# Shaping a minibinder against a DMP19 domain protein

The target is a Flavobacterium protein containing a DNA mimic protein DMP19 C-terminal domain. Its site is mostly helical and mixes acidic side chains with aromatic and other nonpolar ones.

Target sequence: MNFIEKTLNNLCDMTADDVVQSMAKIYNEPIDRNKLLEYPQFIRDIIFLIDFDTEMNMQGDVLQNSIKEHVPNIITALGNIEANNESKILQEIYKRFQQNPDDEMIDKLYAKMYLYTDFDIWLLLDIYVEKQMKEYILKSNNENK

Starting binder, 84 residues: MLSEEERLERRREILERVLRKLERKVGPEAAEALRDYLYRRFDEFVDHFDDNRGRYSDEEQDVQLARFLVASASRFVSKFRRRR

Predicted structure:
């Protein structure tokens, strides 16, 4: 049983903070990001947003290495937590990158996002995860009736 | 091939590099709390390393450790600021 399956089996005993913190184990117990489709959407969103935050803090972009193949999933996750400004900016960055990797606007667009605003990705994620956990638990209890 | 002691020392160097970068971004009270927190997260990651021995090169594991610590720190700073 991997760390995601253990988390889902123990949700009733966990806070949103516990769940989000547990998903950082993706770096210690790697799972192919393409296989995350087997899990609930909120689990995938947590992992992709951890990837987003980490790459932005370490490198200032998400267009290097294998993470760029998952940028559409990051854009979706940002939308799901209602980080609409960041989702729209990243969508524009990605579009421009696909047309011309050397587009001069890309750096300017990154400067408008994440690192230069009062944006708190973790606050939005915590709110989203708390709601999604409760809905998941309720759905599971109703199916057992 | 590095000994267990040499691997641990490399990983401690990674932890200290992450701390130096991030401690500059927070006040001295938050920096002390961040250091204590990241050392606990580091120990957790290192304990799990033996379960993954042989899956990944030491270099790949070092990159994943750095990512784990950066993510942990970023989240900690957010939660610390909310408490004021």
């Amino acid at each position: 049983m991997n760390f995601i399956e253990k988390t889902l089996n123990n949700l009733c005993d966990m806070t949103a903070d516990d769940v989000v913190q547990s998903m950082a184990k993706i770096y210690n117990e790697p799972i192919d990001r393409n296989k995350l489709l087997e899990y609930p959407q909120f689990i995938r969103d947590i992992i992709f947003l951890i990837d987003f935050d980490t790459e932005m803090n370490m490198q200032g972009d998400v267009l290097q290495n294998s993470i760029k193949e998952h940028v559409p999933n990051i854009i979706t996750a940002l939308g799901n937590i209602e980080a609409n400004n960041e989702s729209k900016i990243l969508q524009e960055i990605y579009k421009r990158f696909q047309q011309n990797p050397d587009d001069e606007m890309i750096d300017k667009l990154y400067a408008k996002m994440y690192l230069y605003t009062d944006f708190d990705i973790w606050l939005l994620l915590d709110i989203y995860v708390e709601k999604q956990m409760k809905e998941y638990i309720l759905k599971s209890n109703n199916e057992n009736k | 091939m590095l000994s267990e002691e040499e691997r641990l020392e490399r990983r401690r160097e990674i932890l200290e590099r992450v701390l130096r970068k991030l401690e500059r971004k927070v006040g001295p009270e938050a920096a002390e709390a961040l250091r204590d927190y990241l050392y606990r997260r580091f120990d957790e990651f290192v304990d799990h390393f033996d379960d993954n021995r042989g899956r990944y090169s030491d270099e790949e594991q070092d990159v994943q450790l750095a990512r784990f610590l950066v993510a942990s720190a970023s989240r900690f700073v957010s939660k610390f600021r909310r408490r004021r």

Every structure and outcome here is computed, and none is measured. Each variant changes the binder and is compared with the current lead, initially the starting design.

## The center and the acidic patch

Q: Binder Ala71, in helix 3, sits just within reach of target Tyr27, Ile50, Asp53, Thr54 and Trp122. Does A71G weaken the predicted interaction?

A: Yes, severely, and the variant cannot be placed reliably on the target. Glycine may both empty a snug space and destabilize the helix.

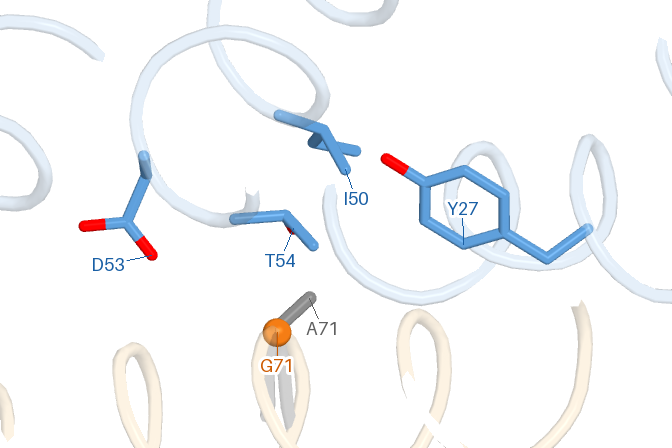
A71G overlaid on the earlier pose near target Tyr27, Ile50, Asp53 and Thr54, with the old side chain gray, the new one orange and target residues blue. The close-ups each come from a single predicted structure, whose polar contacts are dashed; some don't hold up in repeat predictions, and the text doesn't count them.

Q: Binder Arg41, in helix 2, rests against target Gln21. Arg75, in helix 3, forms salt bridges with target Asp17 and Asp126 and lies against Val20 and Trp122. How should R41M+R75E rank against the current lead in predicted binding?

A: Far below it. Met41 leaves the target, and Glu75 touches Gln21 and Trp122 without salt bridges. A negative charge among aspartates is the likely problem, though the changes are not separated.

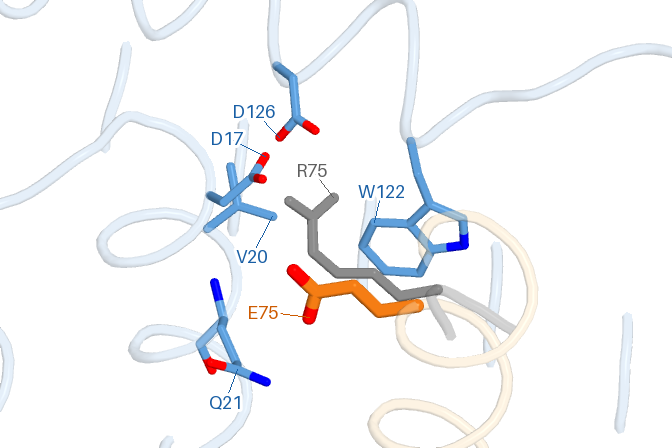
R75E with target Asp17, Val20, Gln21, Trp122 and Asp126.

Q: Binder His48, in helix 2, leans on target Asn28. Would you expect H48K to loosen the binder's hold?

A: No, the predicted hold is about the same. Lys48 keeps Asn28 and pairs with target Glu29, while binder Lys79 loses its bridge to target Asp126. An exposed ion pair may add little when water competes for both charges.

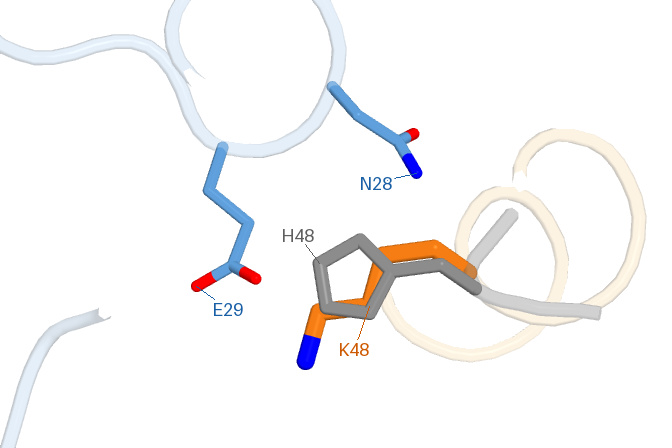
H48K with target Asn28 and Glu29.

Q: Binder Glu44, in helix 2, grazes target Lys25 and Asn28, while Arg75 bridges target Asp17 and Asp126. Is E44L+R75V a predicted upgrade?

A: No, it's a large downgrade. Leu44 only brushes Asn28. Val75 meets target Val20, Gln21 and Trp122 but cannot pair with acids, and binder Lys79 and Arg82 each lose a bridge too. Nonpolar contact seems a poor substitute for charge here, although Leu44 may contribute.

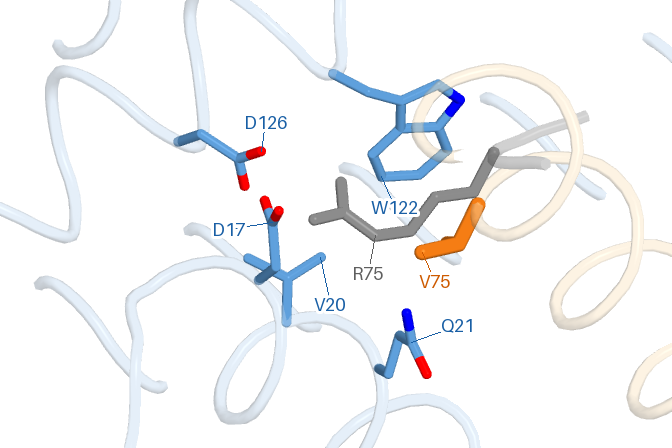
R75V with target Asp17, Val20, Gln21, Trp122 and Asp126.

Q: Binder Lys79, a helical turn beyond Arg75, also pairs with target Asp17 and Asp126. Does K79T weaken the predicted interaction?

A: Yes, it weakens it. Thr79 hardly reaches Asp17, and binder Arg82 loses its bridge to target Asp120. This patch probably needs long, positive side chains. Since H48K loses the Lys79–Asp126 bridge without penalty, the Asp17 link may matter more.

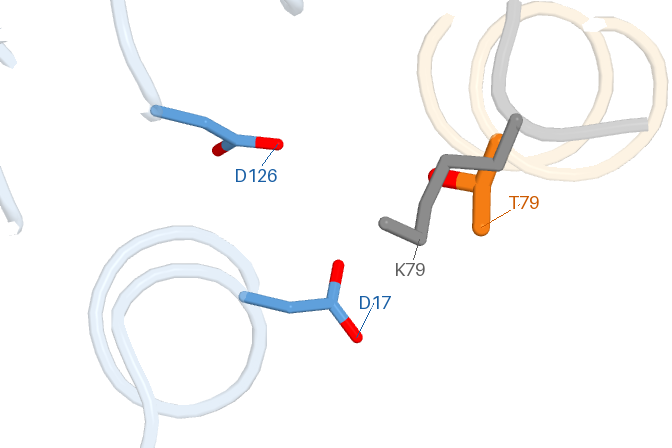
K79T with target Asp17 and Asp126.

## Around the target's Tyr27 and Asn28

Q: Binder Phe49, in helix 2, skims target Asn28. Where should F49Y rank in predicted binding?

A: Level with the current lead. Tyr49 sits more fully against Asn28, but its hydroxyl finds no hydrogen bond on the target, which may explain the lack of gain.

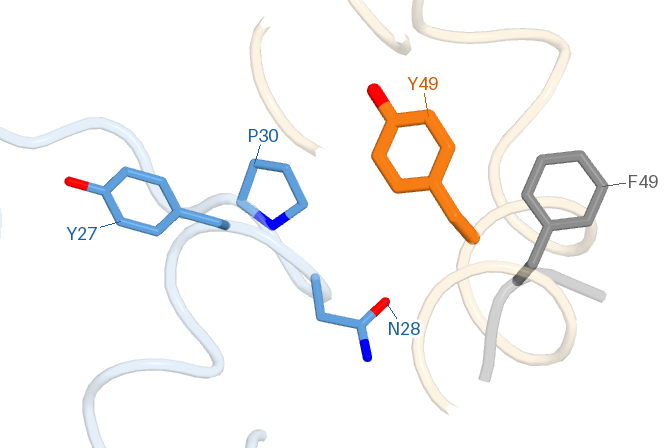
F49Y with target Tyr27, Asn28 and Pro30.

Q: Binder Tyr56, in a loop, rests on target Pro30, and Phe68, in helix 3, covers target Ala24 and Tyr27. Would you expect Y56F+F68L to loosen the hold?

A: No, the predicted hold is essentially unchanged. Phe56 keeps Pro30, Leu68 keeps Tyr27 but leaves Ala24, and both reach Asn28. Neither the hydroxyl at 56 nor the ring at 68 appears essential.

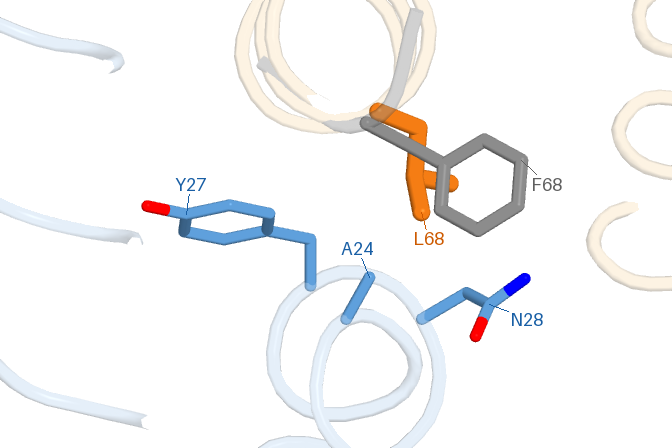
F68L with target Ala24, Tyr27 and Asn28.

Q: In binder helix 2, Arg41 touches target Gln21 and Phe45 touches Asn28. In helix 3, Arg67 lies across target Tyr27, Thr54 and Met58 and pairs with Glu55. Is R41Q+F45Y+R67Q a predicted upgrade?

A: No, it's a sideways move. Gln41 draws back from Gln21, and Tyr45 stays on Asn28. Gln67 preserves the packing and hydrogen-bonds to Glu55, suggesting that a neutral polar group can replace the charge.

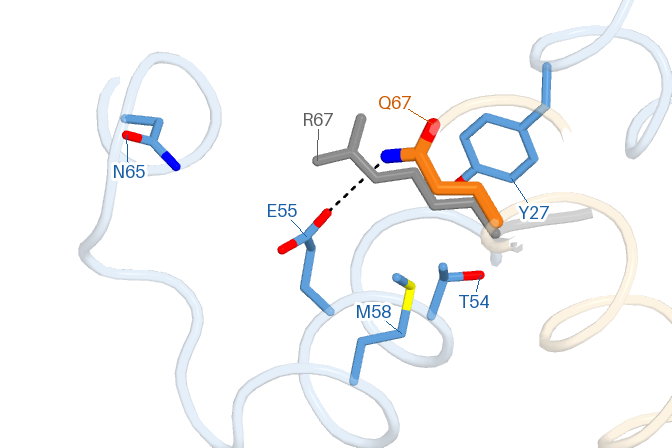
R67Q with target Tyr27, Thr54, Glu55, Met58 and Asn65.

Q: Binder Asp43, in helix 2, makes no lasting target contact, whereas Arg67 bridges target Glu55. Does D43E+R67M weaken the predicted interaction?

A: Yes, it does. Glu43 stays off the target. Met67 retains target Tyr27, Thr54 and Met58 but offers Glu55 no polar partner. Set beside the glutamine result, that loss is the likeliest cause, although D43E is not tested alone.

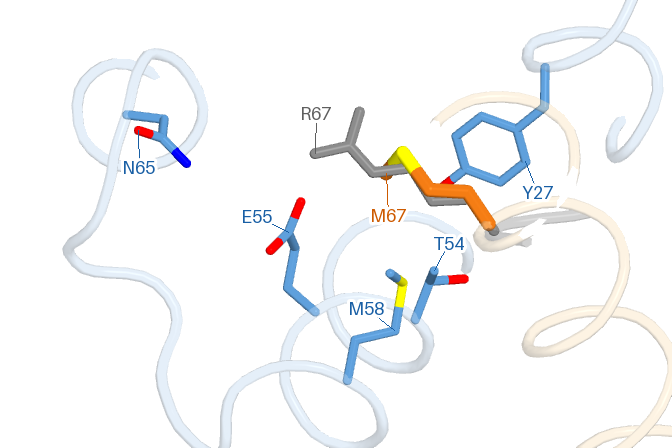
R67M with target Tyr27, Thr54, Glu55, Met58 and Asn65.

Q: Binder Gln64, in helix 3, sits against target Tyr27. How should Q64M rank in predicted binding?

A: About level with the current lead. Met64 spreads over Tyr27, Asn28 and Pro30, but binder Phe68 slips off Tyr27. The gain and loss may cancel.

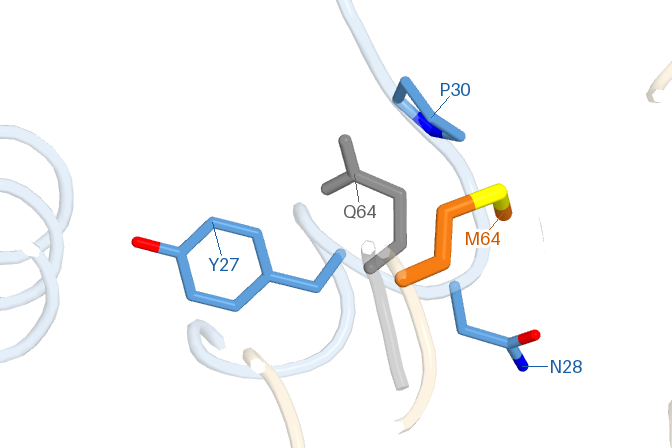
Q64M with target Tyr27, Asn28 and Pro30.

Q: Binder Phe68 covers target Ala24 and Tyr27, while Ser74, further along helix 3, hydrogen-bonds to target Asp53 and Trp122. Would you expect F68W+S74R to loosen the hold?

A: Yes, the predicted hold loosens sharply. Trp68 leaves Tyr27 and meets target Ala24, Lys25 and Asn28. Arg74 gains a salt bridge to Asp53 but loses Trp122, and binder Lys79 and Arg82 each lose a bridge. Either larger side chain could be crowding the helix out of position.

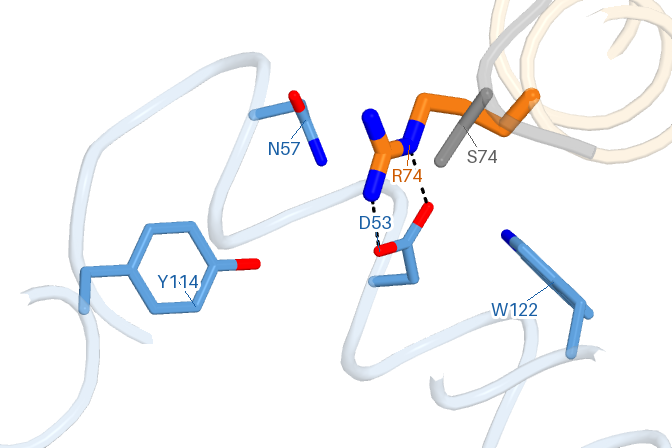
S74R with target Asp53, Asn57, Tyr114 and Trp122.

Q: Binder Arg41 contacts target Gln21, and Gln64 contacts target Tyr27. Is R41L+Q64I a predicted upgrade?

A: No, it's a steep downgrade. Leu41 loses the target, and Ile64 keeps Tyr27 while binder Phe68 loses it. Q64M shifts Phe68 similarly without penalty, so the contacts do not readily explain this drop.

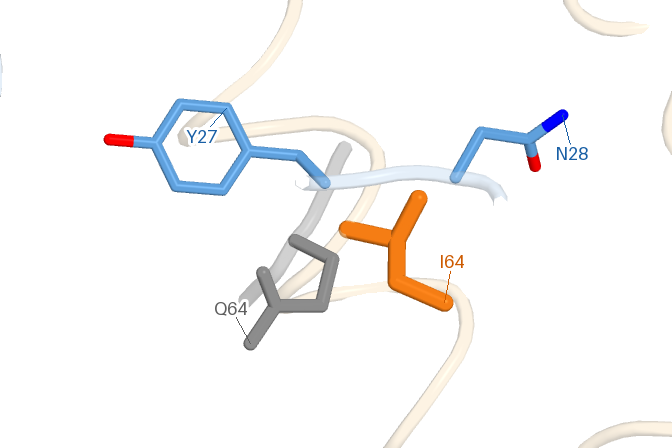
Q64I with target Tyr27 and Asn28.

## Beside the target's Asn57

Q: Binder Val70, in helix 3, lies against target Asn57 and Met58. Does V70T weaken the predicted interaction?

A: No, the interaction is predicted to tighten, and this variant becomes the current lead. Thr70 keeps the same partners, and binder Lys79 loses its bridge to target Asp126. A hydroxyl on a similar shape may suit the polar Asn57, but no new hydrogen bond confirms that.

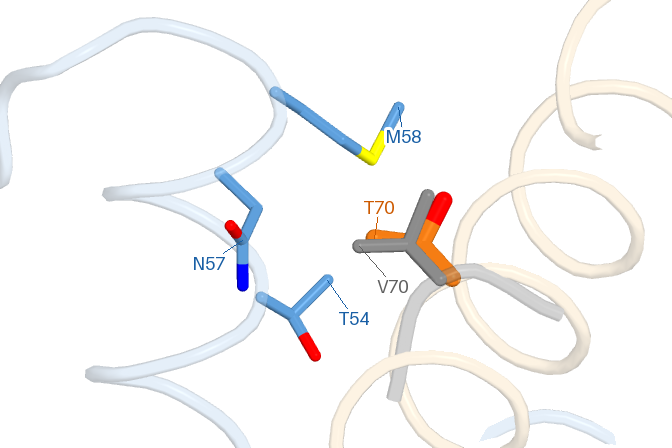
V70T with target Thr54, Asn57 and Met58.

Q: Neither binder Leu22, in helix 1, nor Phe80, in helix 3, consistently touches the target. How should L22F+F80W rank in predicted binding?

A: Above the current lead, so both changes carry forward. Phe22 reaches target Asn57 and Trp80 stays off the target, while binder Tyr37 loses its hydrogen bond to target Gln21. The new ring contact could help, as could better packing inside the binder; the pair leaves this unresolved.

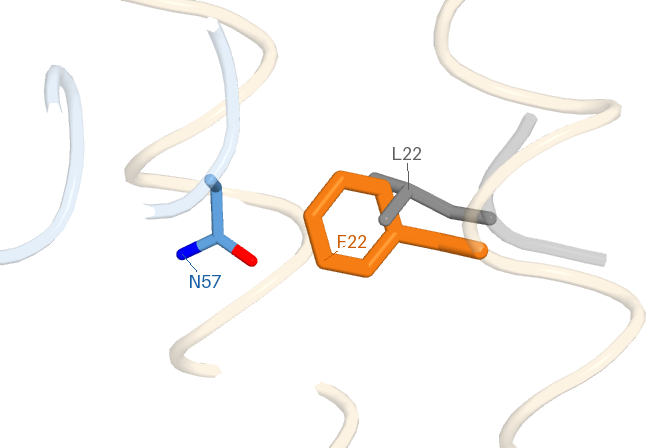
L22F with target Asn57.

Q: Binder Lys21, in helix 1, hydrogen-bonds to the backbone of target Asn57. Tyr56 rests on target Pro30, and Phe68 now touches Ala24, Tyr27 and Asn28. Would you expect K21H+Y56F+F68L to loosen the hold?

A: No, the predicted hold tightens, and all three changes join the current lead. His21 keeps the backbone bond and adds packing and side-chain hydrogen bonding with Asn57. Phe56 stays on Pro30, and Leu68 on Tyr27 and Asn28. Binder Phe49 settles onto Asn28 as Phe45 and Asn52 let go. Y56F+F68L is neutral on the starting design, which points toward His21, but the different background prevents firm credit.

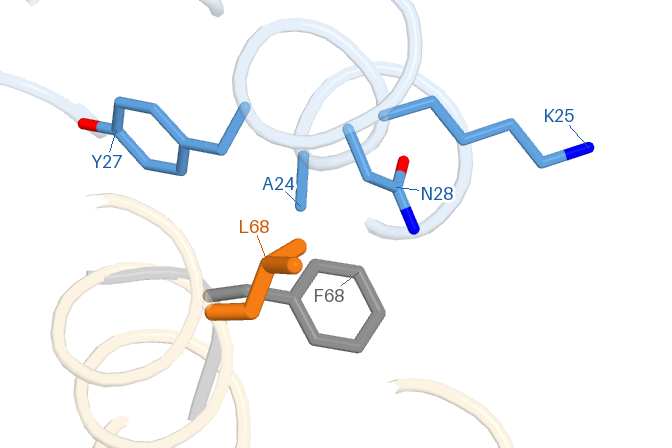
F68L with target Ala24, Lys25, Tyr27 and Asn28.

## The flanks of the interface

Q: Binder Phe49 now presses against target Asn28. Is F49L a predicted upgrade?

A: No, it's a sideways move. Leu49 no longer holds on to the target. Together with F49Y, this suggests that contact from position 49 contributes little.

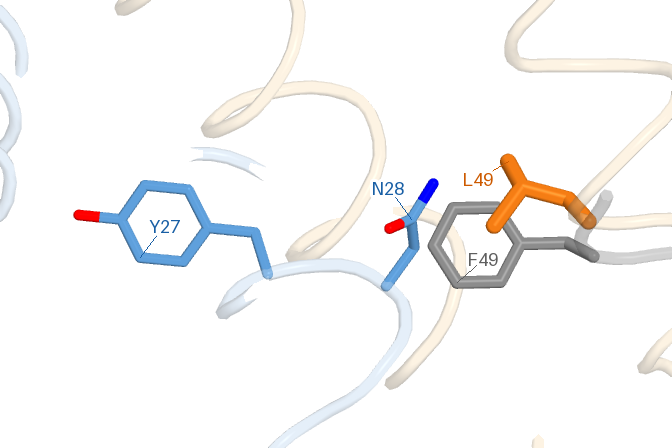
F49L with target Tyr27 and Asn28.

Q: Binder Gln64 touches target Tyr27, and Lys79 retains its salt bridge to target Asp17. Does Q64R+K79V weaken the predicted interaction?

A: Yes, drastically, and no dependable bound arrangement emerges. Removing the charge at 79 probably hurts, as K79T suggests, but Arg64 may also fit poorly.

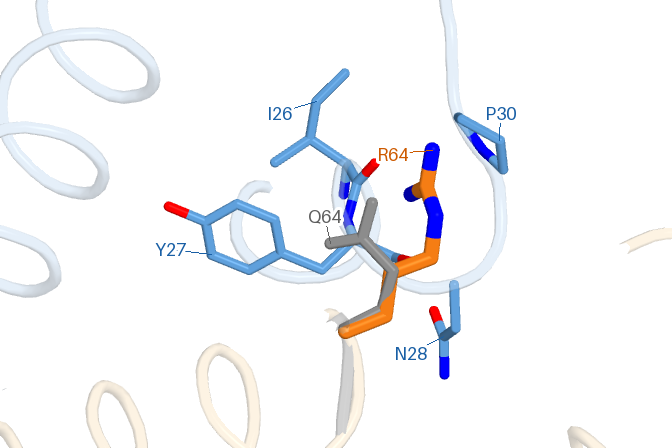
Q64R overlaid on the earlier pose near target Ile26, Tyr27, Asn28 and Pro30.

Q: Near the end of helix 3, binder Ser78 hydrogen-bonds to target Asp120 and touches Trp122. Arg82 meets target Leu123 and pairs with Asp126. How should S78Y+R82I rank in predicted binding?

A: Level with the current lead, which stays. Ile82 leaves the target, but Tyr78 covers Asp120, Trp122 and Leu123 and hydrogen-bonds to Asp126, while binder Arg81 pairs with Asp120. These contacts plausibly make up for Arg82.

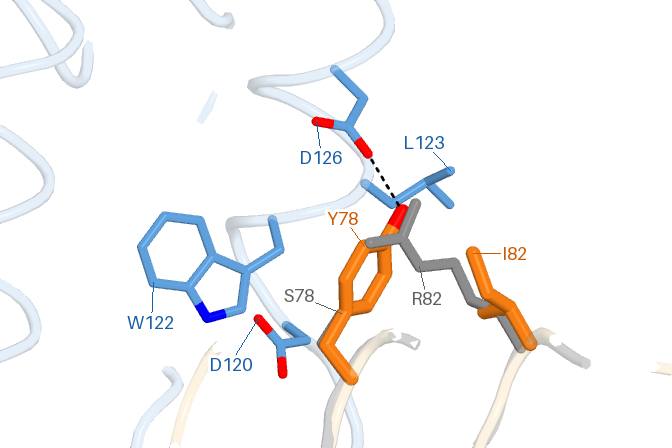
S78Y+R82I with target Asp120, Trp122, Leu123 and Asp126.

## What this target wants from a binder

The best design overall carries K21H+L22F+Y56F+F68L+V70T+F80W. It is predicted to bind far better than the starting design, with a confidently modelled interface.

Final sequence: MLSEEERLERRREILERVLRHFERKVGPEAAEALRDYLYRRFDEFVDHFDDNRGRFSDEEQDVQLARLLTASASRFVSKWRRRR

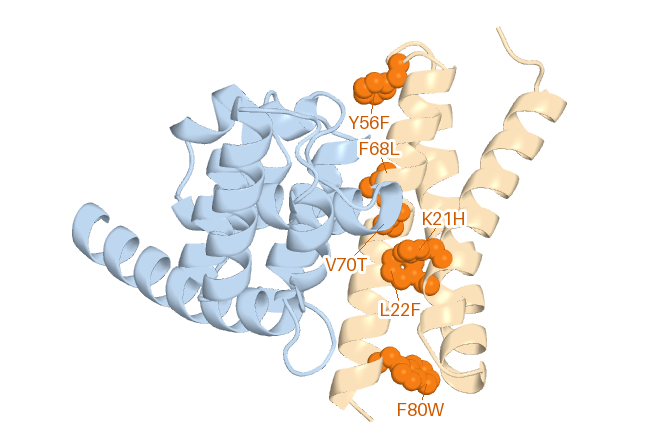
The final complex, with the target pale blue, the binder pale orange and side chains that differ from the start as orange spheres.

Binder helix 3 carries most of the interface. The predictions favor long, positive side chains at 75 and 79, facing the target's acidic patch at Asp17 and Asp126. They favor alanine over glycine at 71, a small hydrogen-bonding serine at 74 beside target Asp53 and Trp122, and a side chain at 67 that both packs and gives target Glu55 a polar partner.

Around target Asn57, they favor binder Thr70, along with His21 and Phe22, which each arrive with other changes. Beside target Tyr27, phenylalanine or leucine serves at binder position 68, and glutamine or methionine at 64. Positions 48, 49 and 56 tolerate the changes tried, and Arg82 appears replaceable when Tyr78 accompanies the swap.

The predictions argue against glycine at 71, removing or reversing the charges at 75 and 79, enlarging 68 and 74 together, and combining Leu41 with Ile64. An added contact or salt bridge alone does not promise stronger predicted binding.